# Mutating a minibinder against a Nitrospinaceae DUF5069 protein

The target, a DUF5069 domain-containing protein from Nitrospinaceae: MQVLDLTKEYPRSPKDSMCGLVHIPRMIDKARAFREHKLGEYIFPCPLDKLVLNFMRVDEIEFADKAYALSETAFAEWLEDTLKIKSAAEKEFINRQILGRKPDNEDRLKYFVDIRNRIDPSRTDIITWVGLLDLEEGH

The starting 91-residue minibinder: MSEEEERRERIRYVLLRQLRKVRRAPGLEKDFIIEVLAARAVDAGLTEEEVEEVFERAGVSEEDREKFWRAFRIAEAIGADHYYLLLPPLK

Predicted complex (target, then binder):
Amino acid sequence: MQVLDLTKEYPRSPKDSMCGLVHIPRMIDKARAFREHKLGEYIFPCPLDKLVLNFMRVDEIEFADKAYALSETAFAEWLEDTLKIKSAAEKEFINRQILGRKPDNEDRLKYFVDIRNRIDPSRTDIITWVGLLDLEEGH
Amino acid sequence: MSEEEERRERIRYVLLRQLRKVRRAPGLEKDFIIEVLAARAVDAGLTEEEVEEVFERAGVSEEDREKFWRAFRIAEAIGADHYYLLLPPLK
């Protein structure tokens, strides 16, 4: 199993999906890196990770145990089973919550805009937190 | 040992590991990390005694402990799940 060194490389995009649920490939990369002390400045679980974990009714300990122990194929099988009681509409709802999160007050907007402008001030089309992550990481 | 106690010990270990690196995080990002970890501690149901033990092991400064406790009490008051939604997502 390959574990990305997140002090040197970027995890997968927060928009990537697995089994109909966004963010999962990124969480796998971070969980594996956490287990091998390669997480760097990334946080596991971050607030977006917690939204996914709460939806799955799985905590970060179990998620990381599965991500570290299983191949991607075996993980996808475990994930499919874990999500079998969730409807497509429920998955779509949480996906929209994750993908649509944006700064919700003046201080957070200032923080957001300062980061965006430091990287590329012409990208005024980027208005969501996941969009900012993709910009920072060159996705 | 019960499954719940084993789970709590693992959660404390995750908290310990991430608090150790807070000392090296740049200013504003450090504050956001502290808030996330405080919410996680509330979510896990950790006692103040358990958290203080983790602080000692992680070498958390008095200033950062104060920030943590402030966030912890907010998360207790409004609920950890709600508090996560208010925080920047970090990466």
């Amino acid at each position: 199993m390959q574990v990305l060194d997140l002090t040197k490389e970027y995890p997968r995009s927060p928009k990537d999906s697995m089994c109909g649920l966004v963010h999962i490939p990124r969480m796998i990369d971070k969980a594996r890196a956490f287990r091998e002390h390669k997480l760097g400045e990334y946080i596991f679980p971050c607030p977006l990770d917690k939204l996914v974990l709460n939806f799955m009714r799985v905590d970060e300990i179990e998620f990381a145990d599965k991500a570290y122990a299983l191949s991607e194929t075996a993980f996808a099988e475990w994930l499919e089973d874990t999500l079998k009681i969730k409807s497509a509409a429920e998955k779509e709802f949480i996906n929209r919550q994750i993908l649509g999160r944006k700064p919700d007050n003046e201080d957070r907007l200032k923080y957001f805009v300062d980061i965006r402008n430091r990287i590329d001030p012409s990208r005024t089309d980027i208005i969501t937190w996941v969009g900012l992550l993709d910009l920072e990481e060159g996705h | 040992m019960s499954e719940e106690e084993e789970r709590r010990e693992r959660i404390r270990y995750v908290l310990l590991r991430q608090l150790r690196k807070v000392r090296r995080a740049p200013g504003l990002e450090k504050d956001f990390i502290i808030e996330v970890l405080a919410a996680r501690a509330v979510d896990a149901g950790l006692t103040e005694e358990e958290v203080e033990e983790v602080f000692e092991r992680a070498g958390v400064s008095e200033e950062d402990r104060e920030k943590f406790w402030r966030a912890f009490r907010i998360a207790e008051a409004i609920g950890a799940d709600h508090y996560y939604l208010l925080l920047p997502p970090l990466k």

The site combined hydrophobic and aromatic target residues (Phe34, Ile43, Pro47, Ile61, Tyr111, Trp129) with charged ones (Glu41, Lys50, Asp59, Glu60, Asp65, Arg101, Arg108). The binder met it with helices 1, 2 and 5 and its C-terminal tail. All structures and binding effects here were computed, not measured.

Each variant was made from the current lead, initially the starting design. Mutated residues belong to the binder, and the partners they touch belong to the target.

## R17Q and Q18M

In helix 1, Arg17 lay against Phe34 and His37, hydrogen bonding to the former's backbone and to the latter, while Gln18 bonded to the Phe44 backbone. Upon mutation, the complex was predicted to form about as readily, so the lead stayed. Gln17 found no steady partner and Met18 rested on Ile43. The lost hydrogen bonds were apparently dispensable or compensated for.

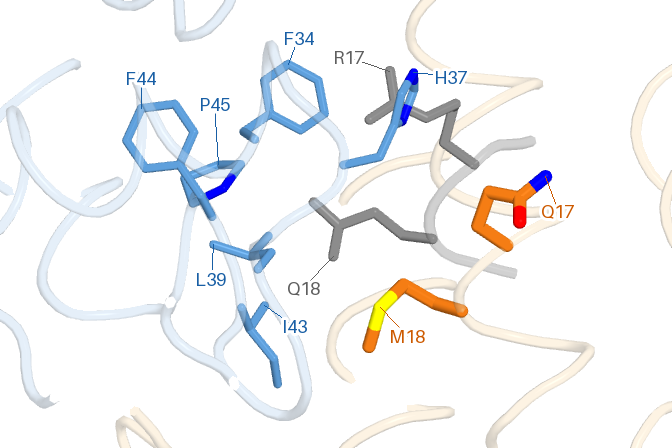
R17Q and Q18M near target Phe34, His37, Ile43 and Phe44, with old side chains gray, new ones orange and target residues blue. Throughout, dashed lines are the polar contacts of just the one model drawn; only those that persist from model to model count as bonds in the text.

## L86A and K91R

Leu86 in helix 5 bonded to Arg108 through its backbone. The terminal Lys91 did likewise with Lys30 and touched Glu41 and Tyr42. The modelled binder ended up binding about as well, and neither mutation was kept. The pose shifted and Arg91 left Glu41, but both backbone bonds survived, plausibly because they needed no particular side chain.

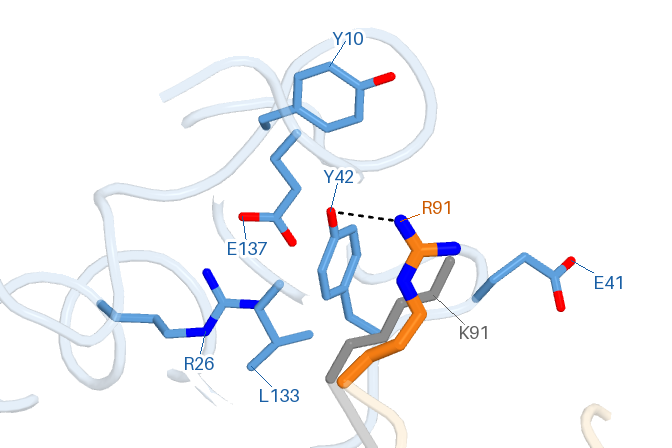
K91R near target Arg26, Glu41 and Tyr42.

## R17Y and P88M

Arg17 contacted Phe34 and His37, and Pro88 in the tail sat against Arg108 and Trp129. This pair was predicted to preserve affinity, leaving the lead unchanged. Tyr17 lay against Phe34 and Leu39, while Met88 kept proline's partners and also reached Tyr111. The added nonpolar contact brought no net gain.

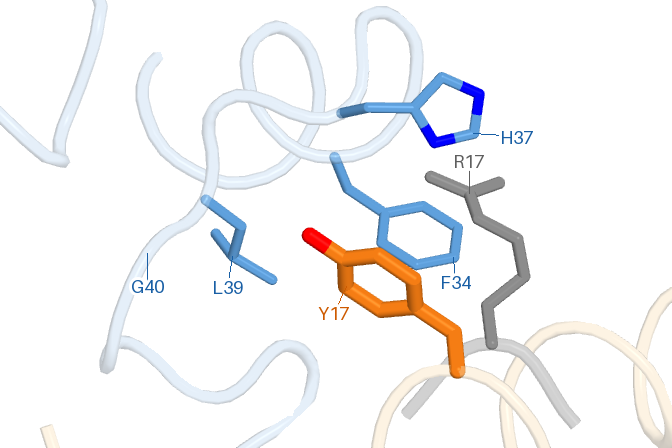
R17Y among target Phe34, His37 and Leu39.

## D43Q

Asp43 in helix 2 formed a salt bridge with Lys50. Predicted target engagement fell, and the variant was dropped. No reliable pose emerged, so there were no new contacts to read. Losing the negative charge opposite the lysine is a possible cause.

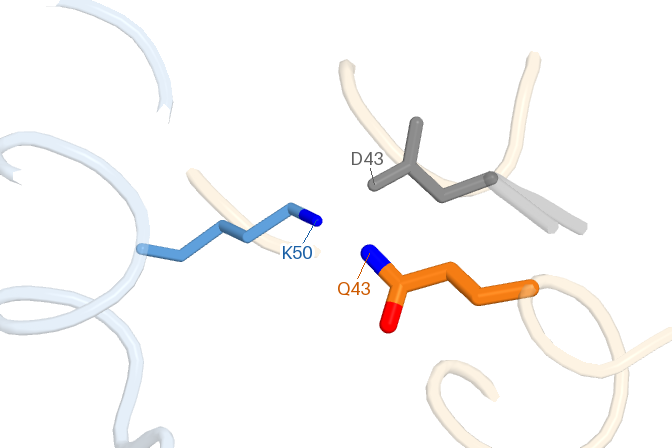
D43Q beside target Lys50.

## R10N

Arg10 in helix 1 leaned on Ile61 and paired with Asp65. With R10N, the complex was expected to form as readily, and the lead stayed. Asn10 touched Phe34 instead, and the binder's Arg7 picked up a salt bridge with Glu60, which may have offset the loss.

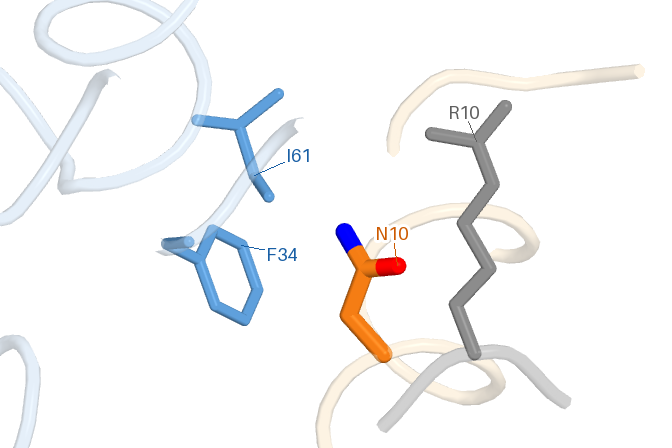
R10N near target Phe34 and Ile61, with the old binder laid onto the new pose.

## I11T and L86I

Ile11 in helix 1 contacted Ile61, and Leu86 made its backbone bond to Arg108. This variant ended up binding worse in the prediction and was discarded. Its placement was too uncertain to interpret. Threonine could have weakened a hydrophobic contact, or β-branched isoleucine could have strained helix 5, but the two were not separated.

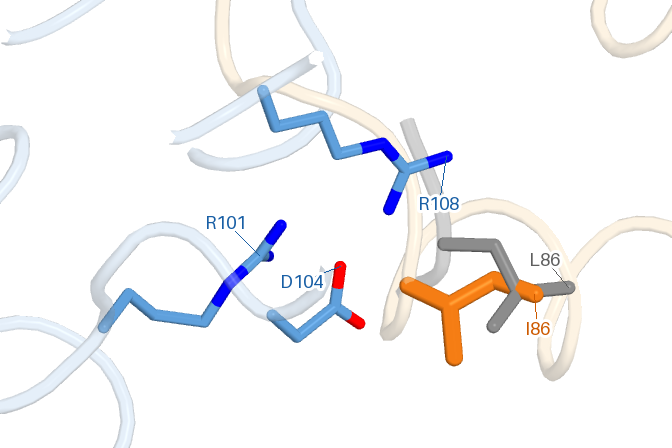
L86I near target Arg101, Asp104 and Arg108.

## L87Q

Leu87, at the start of the tail, bonded to Arg101 through its backbone. L87Q was predicted to leave affinity about the same and was not kept. Gln87 made the same bond, suggesting that the main chain mattered more here than leucine's hydrophobicity.

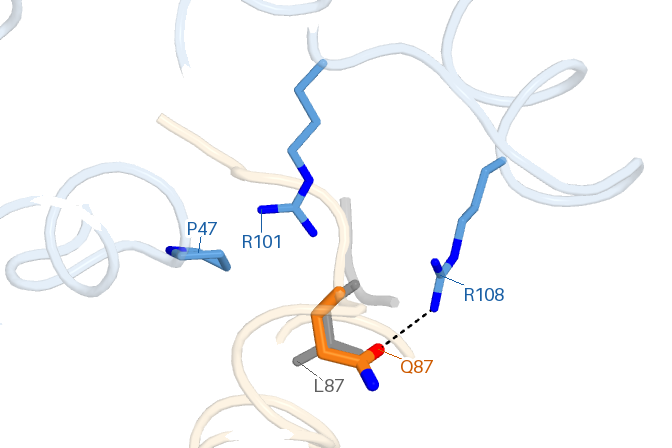
L87Q near target Pro47, Arg101 and Arg108.

## P88V

Pro88 rested against Arg108 and Trp129. Computed engagement improved, and P88V became the current lead. Val88 kept both partners, while the binder's Tyr84 gained a backbone bond to Arg101 and its Pro89 also reached that arginine. Valine may have preserved a compact nonpolar contact while freeing the backbone to settle closer.

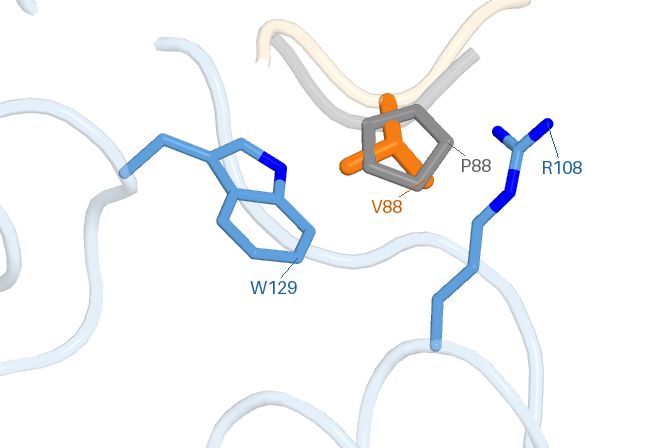
P88V against target Arg108 and Trp129.

## V88A and L90I

In the tail, Val88 touched Arg108 and Trp129, and Leu90 touched Ile43. Upon these mutations, the modelled complex formed less readily, so both were dropped. Ile90 still met Ile43, but Ala88 no longer reached Trp129, and the binder's Lys91 left Glu41. A looser tail could explain the result, though neither mutation can be blamed alone.

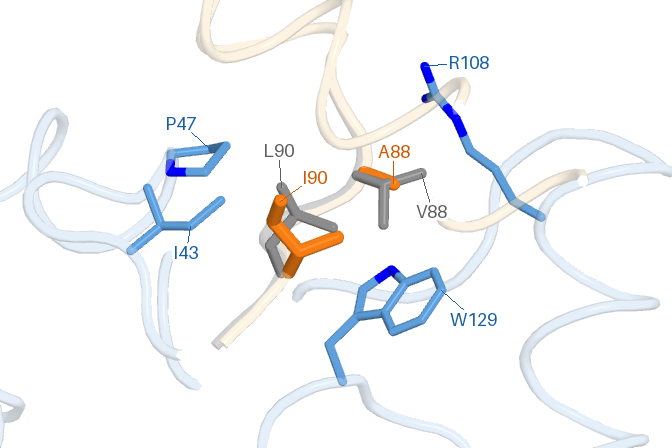
V88A and L90I with target Ile43, Pro47, Arg108 and Trp129.

## A25K and L85E

Ala25, in the loop after helix 1, had no steady partner. Leu85 in helix 5 touched Leu51 and made a backbone bond to Arg101. The binder was predicted to bind better, and both mutations entered the lead. Lys25 formed a salt bridge with Glu41, while Glu85 gave up Leu51 but kept the backbone bond. The new charge pair is a plausible contributor, as is an acid near Arg101, but neither was isolated.

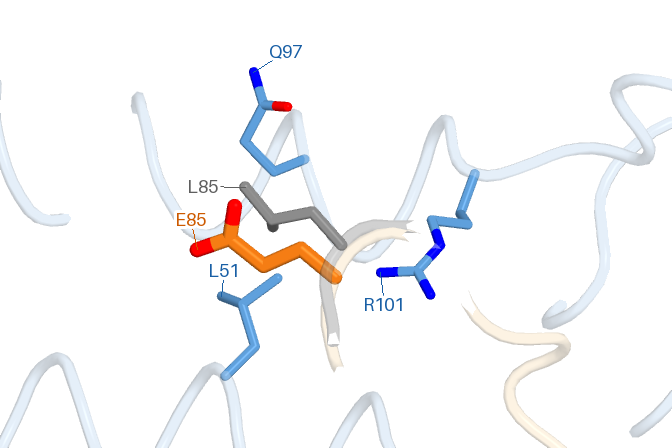
L85E near target Leu51, Gln97 and Arg101.

## V88G

Val88 still lay against Arg108 and Trp129. Compared with the current lead, V88G was predicted to reduce affinity sharply, and valine stayed. Gly88 only grazed its surroundings, and the binder's Leu86 lost its backbone bond to Arg108. Removing the side chain probably both emptied the contact and made the tail too flexible.

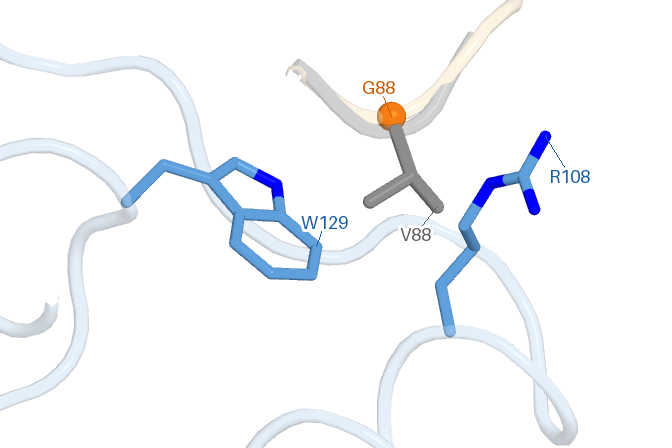
V88G beside target Arg108 and Trp129.

## R10E and V88A

In the current lead, Arg10 touched Ile61, and Val88 touched Arg108 and Trp129. Predicted engagement was comparable, so the lead stayed. Glu10 only brushed Phe34 and Ile61, and Ala88 again lost Trp129. Either alanine cost little or R10E compensated. The binder's Asp43 also lost its bridge to Lys50, along with an unfavorable approach to Glu60, so that bridge was not essential in every setting.

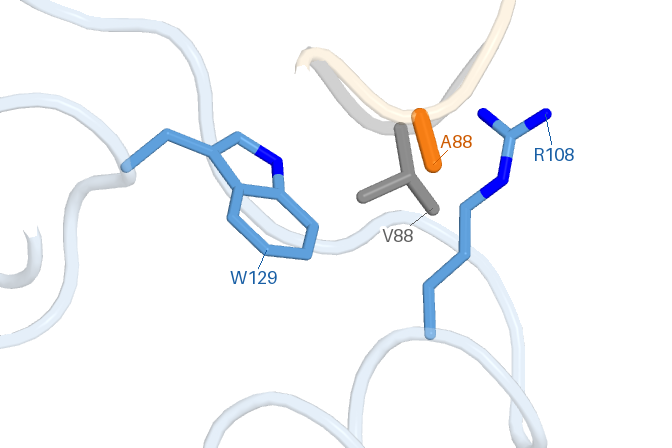
V88A beside target Arg108 and Trp129.

## D81E

Asp81 in helix 5 hydrogen bonded to Asn54. Upon D81E, the complex was computed to form as readily, and aspartate was retained. The longer Glu81 touched Asn54 without the hydrogen bond, which suggests that the bond contributed little.

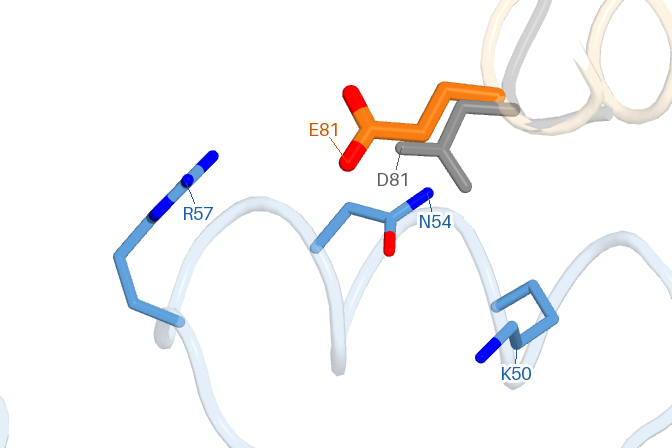
D81E near target Lys50, Asn54 and Arg57.

## R40H

Arg40 in helix 2, initially paired with Glu60, by now bonded to the Phe44 backbone. The binder ended up binding far better in the model, making R40H the current lead. His40 lay against Pro45 and hydrogen bonded to its backbone, while the binder's Arg7 gained contact with Asp59 and a salt bridge with Glu60. The compact, largely neutral ring probably fitted this loop better than a long cation did near target Lys50.

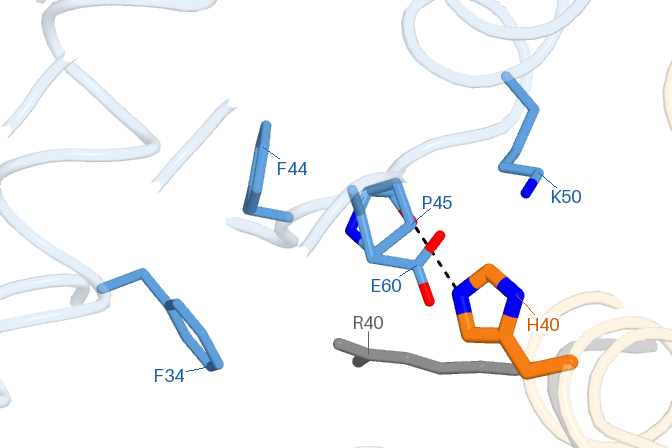
R40H among target Phe44, Pro45, Lys50 and Glu60.

## E6R and R10E

In helix 1, Glu6 had no steady partner, while Arg10 touched Ile61 and sat near the like-charged Arg35. The swap was predicted to enhance affinity, and both mutations were carried forward. Arg6 formed a salt bridge with Asp65, and Glu10 kept the Ile61 contact. Moving the positive charge by one helical turn probably suited the local charge pattern, although Arg6 was itself close to Arg35.

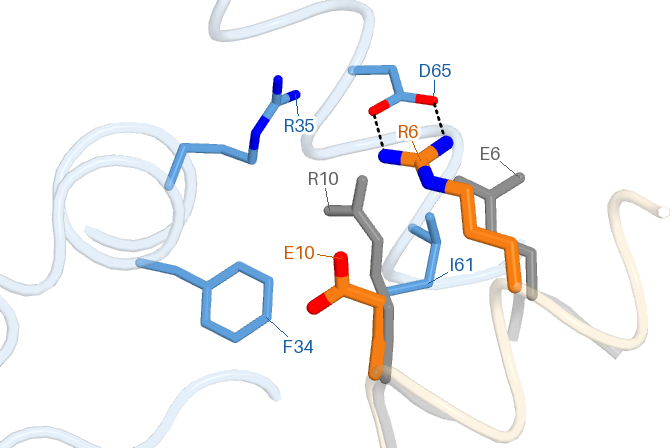
E6R and R10E near target Phe34, Arg35, Ile61 and Asp65.

## R6W and L87I

Arg6 paired with Asp65 near Arg35, and Leu87 touched Pro47 while bonding to Arg101 through its backbone. Modelled engagement was reduced, and the lead stayed. Ile87 retained both interactions, whereas Trp6 merely skimmed Ile61. That points toward the lost salt bridge, without excluding a cost from isoleucine.

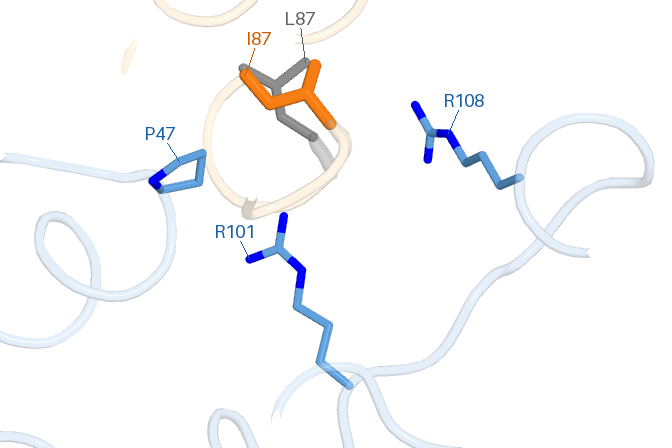
L87I near target Pro47, Arg101 and Arg108.

## R17D and Y84E

Arg17 now made only glancing contact with His37. Tyr84 in helix 5 lay against Lys50 and made a backbone bond to Arg101. With both mutated, the complex was predicted to form less readily, and the variant was dropped. Asp17 had no steady partner. Glu84 touched Pro47 and Lys50 but formed no salt bridge and lost the Arg101 bond. Since position 17 had tolerated other replacements, losing the aromatic ring seems likelier to blame, though an acid at 17 was never tested separately.

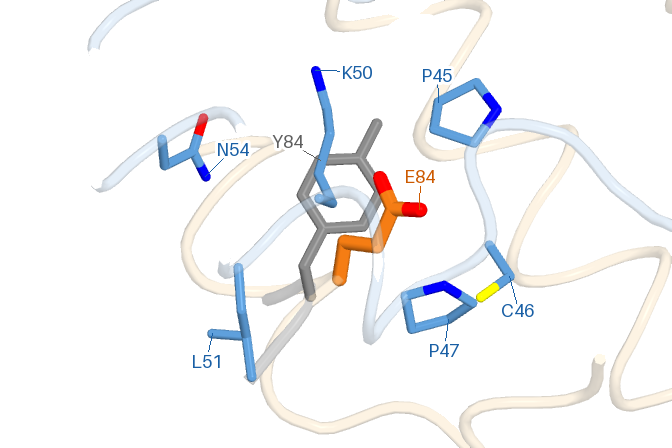
Y84E near target Pro47, Lys50, Leu51 and Asn54.

## The resulting design

The best design carried E6R, R10E, A25K, R40H, L85E and P88V. It was predicted to bind far better than the start, with a confidently modelled interface.

Its sequence: MSEEERRREEIRYVLLRQLRKVRRKPGLEKDFIIEVLAAHAVDAGLTEEEVEEVFERAGVSEEDREKFWRAFRIAEAIGADHYYELLVPLK

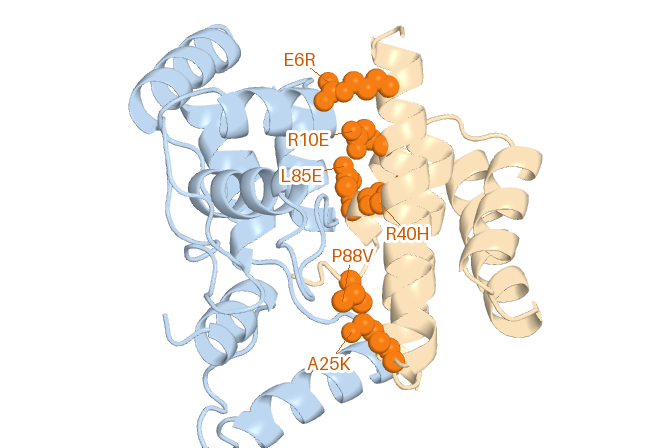
The final complex, with the target pale blue, the binder pale orange and side chains that differ from the start as orange spheres.

## What this target wants from a binder

The predictions favor histidine at binder position 40, against target Pro45, and a compact branched side chain such as valine at 88, against Arg108 and Trp129. Both improved predicted binding as single mutations. Around 88, binder residues 84 to 87 held target Arg101 and Arg108 through backbone bonds, so the shape of this stretch appears to matter more than most of its side chains.

With less certainty, they favor complementary charges: binder Arg6 opposite Asp65 with Glu10 alongside, Lys25 opposite Glu41, and Asp43 opposite Lys50. Binder Arg7 also paired with Asp59 and Glu60, but was never mutated. Neither were binder Leu28 and Phe32 on Tyr111, Val36 on Pro47, or Pro89 on Trp129, which supplied much of the nonpolar contact.

The clearest thing to avoid is glycine at binder position 88, followed by glutamine at 43. The pairs I11T/L86I, V88A/L90I, R6W/L87I and R17D/Y84E also lowered predicted binding, so the cautious choice is to keep hydrophobic Ile11, cationic Arg6, aromatic Tyr84 and the leucines at 86, 87 and 90.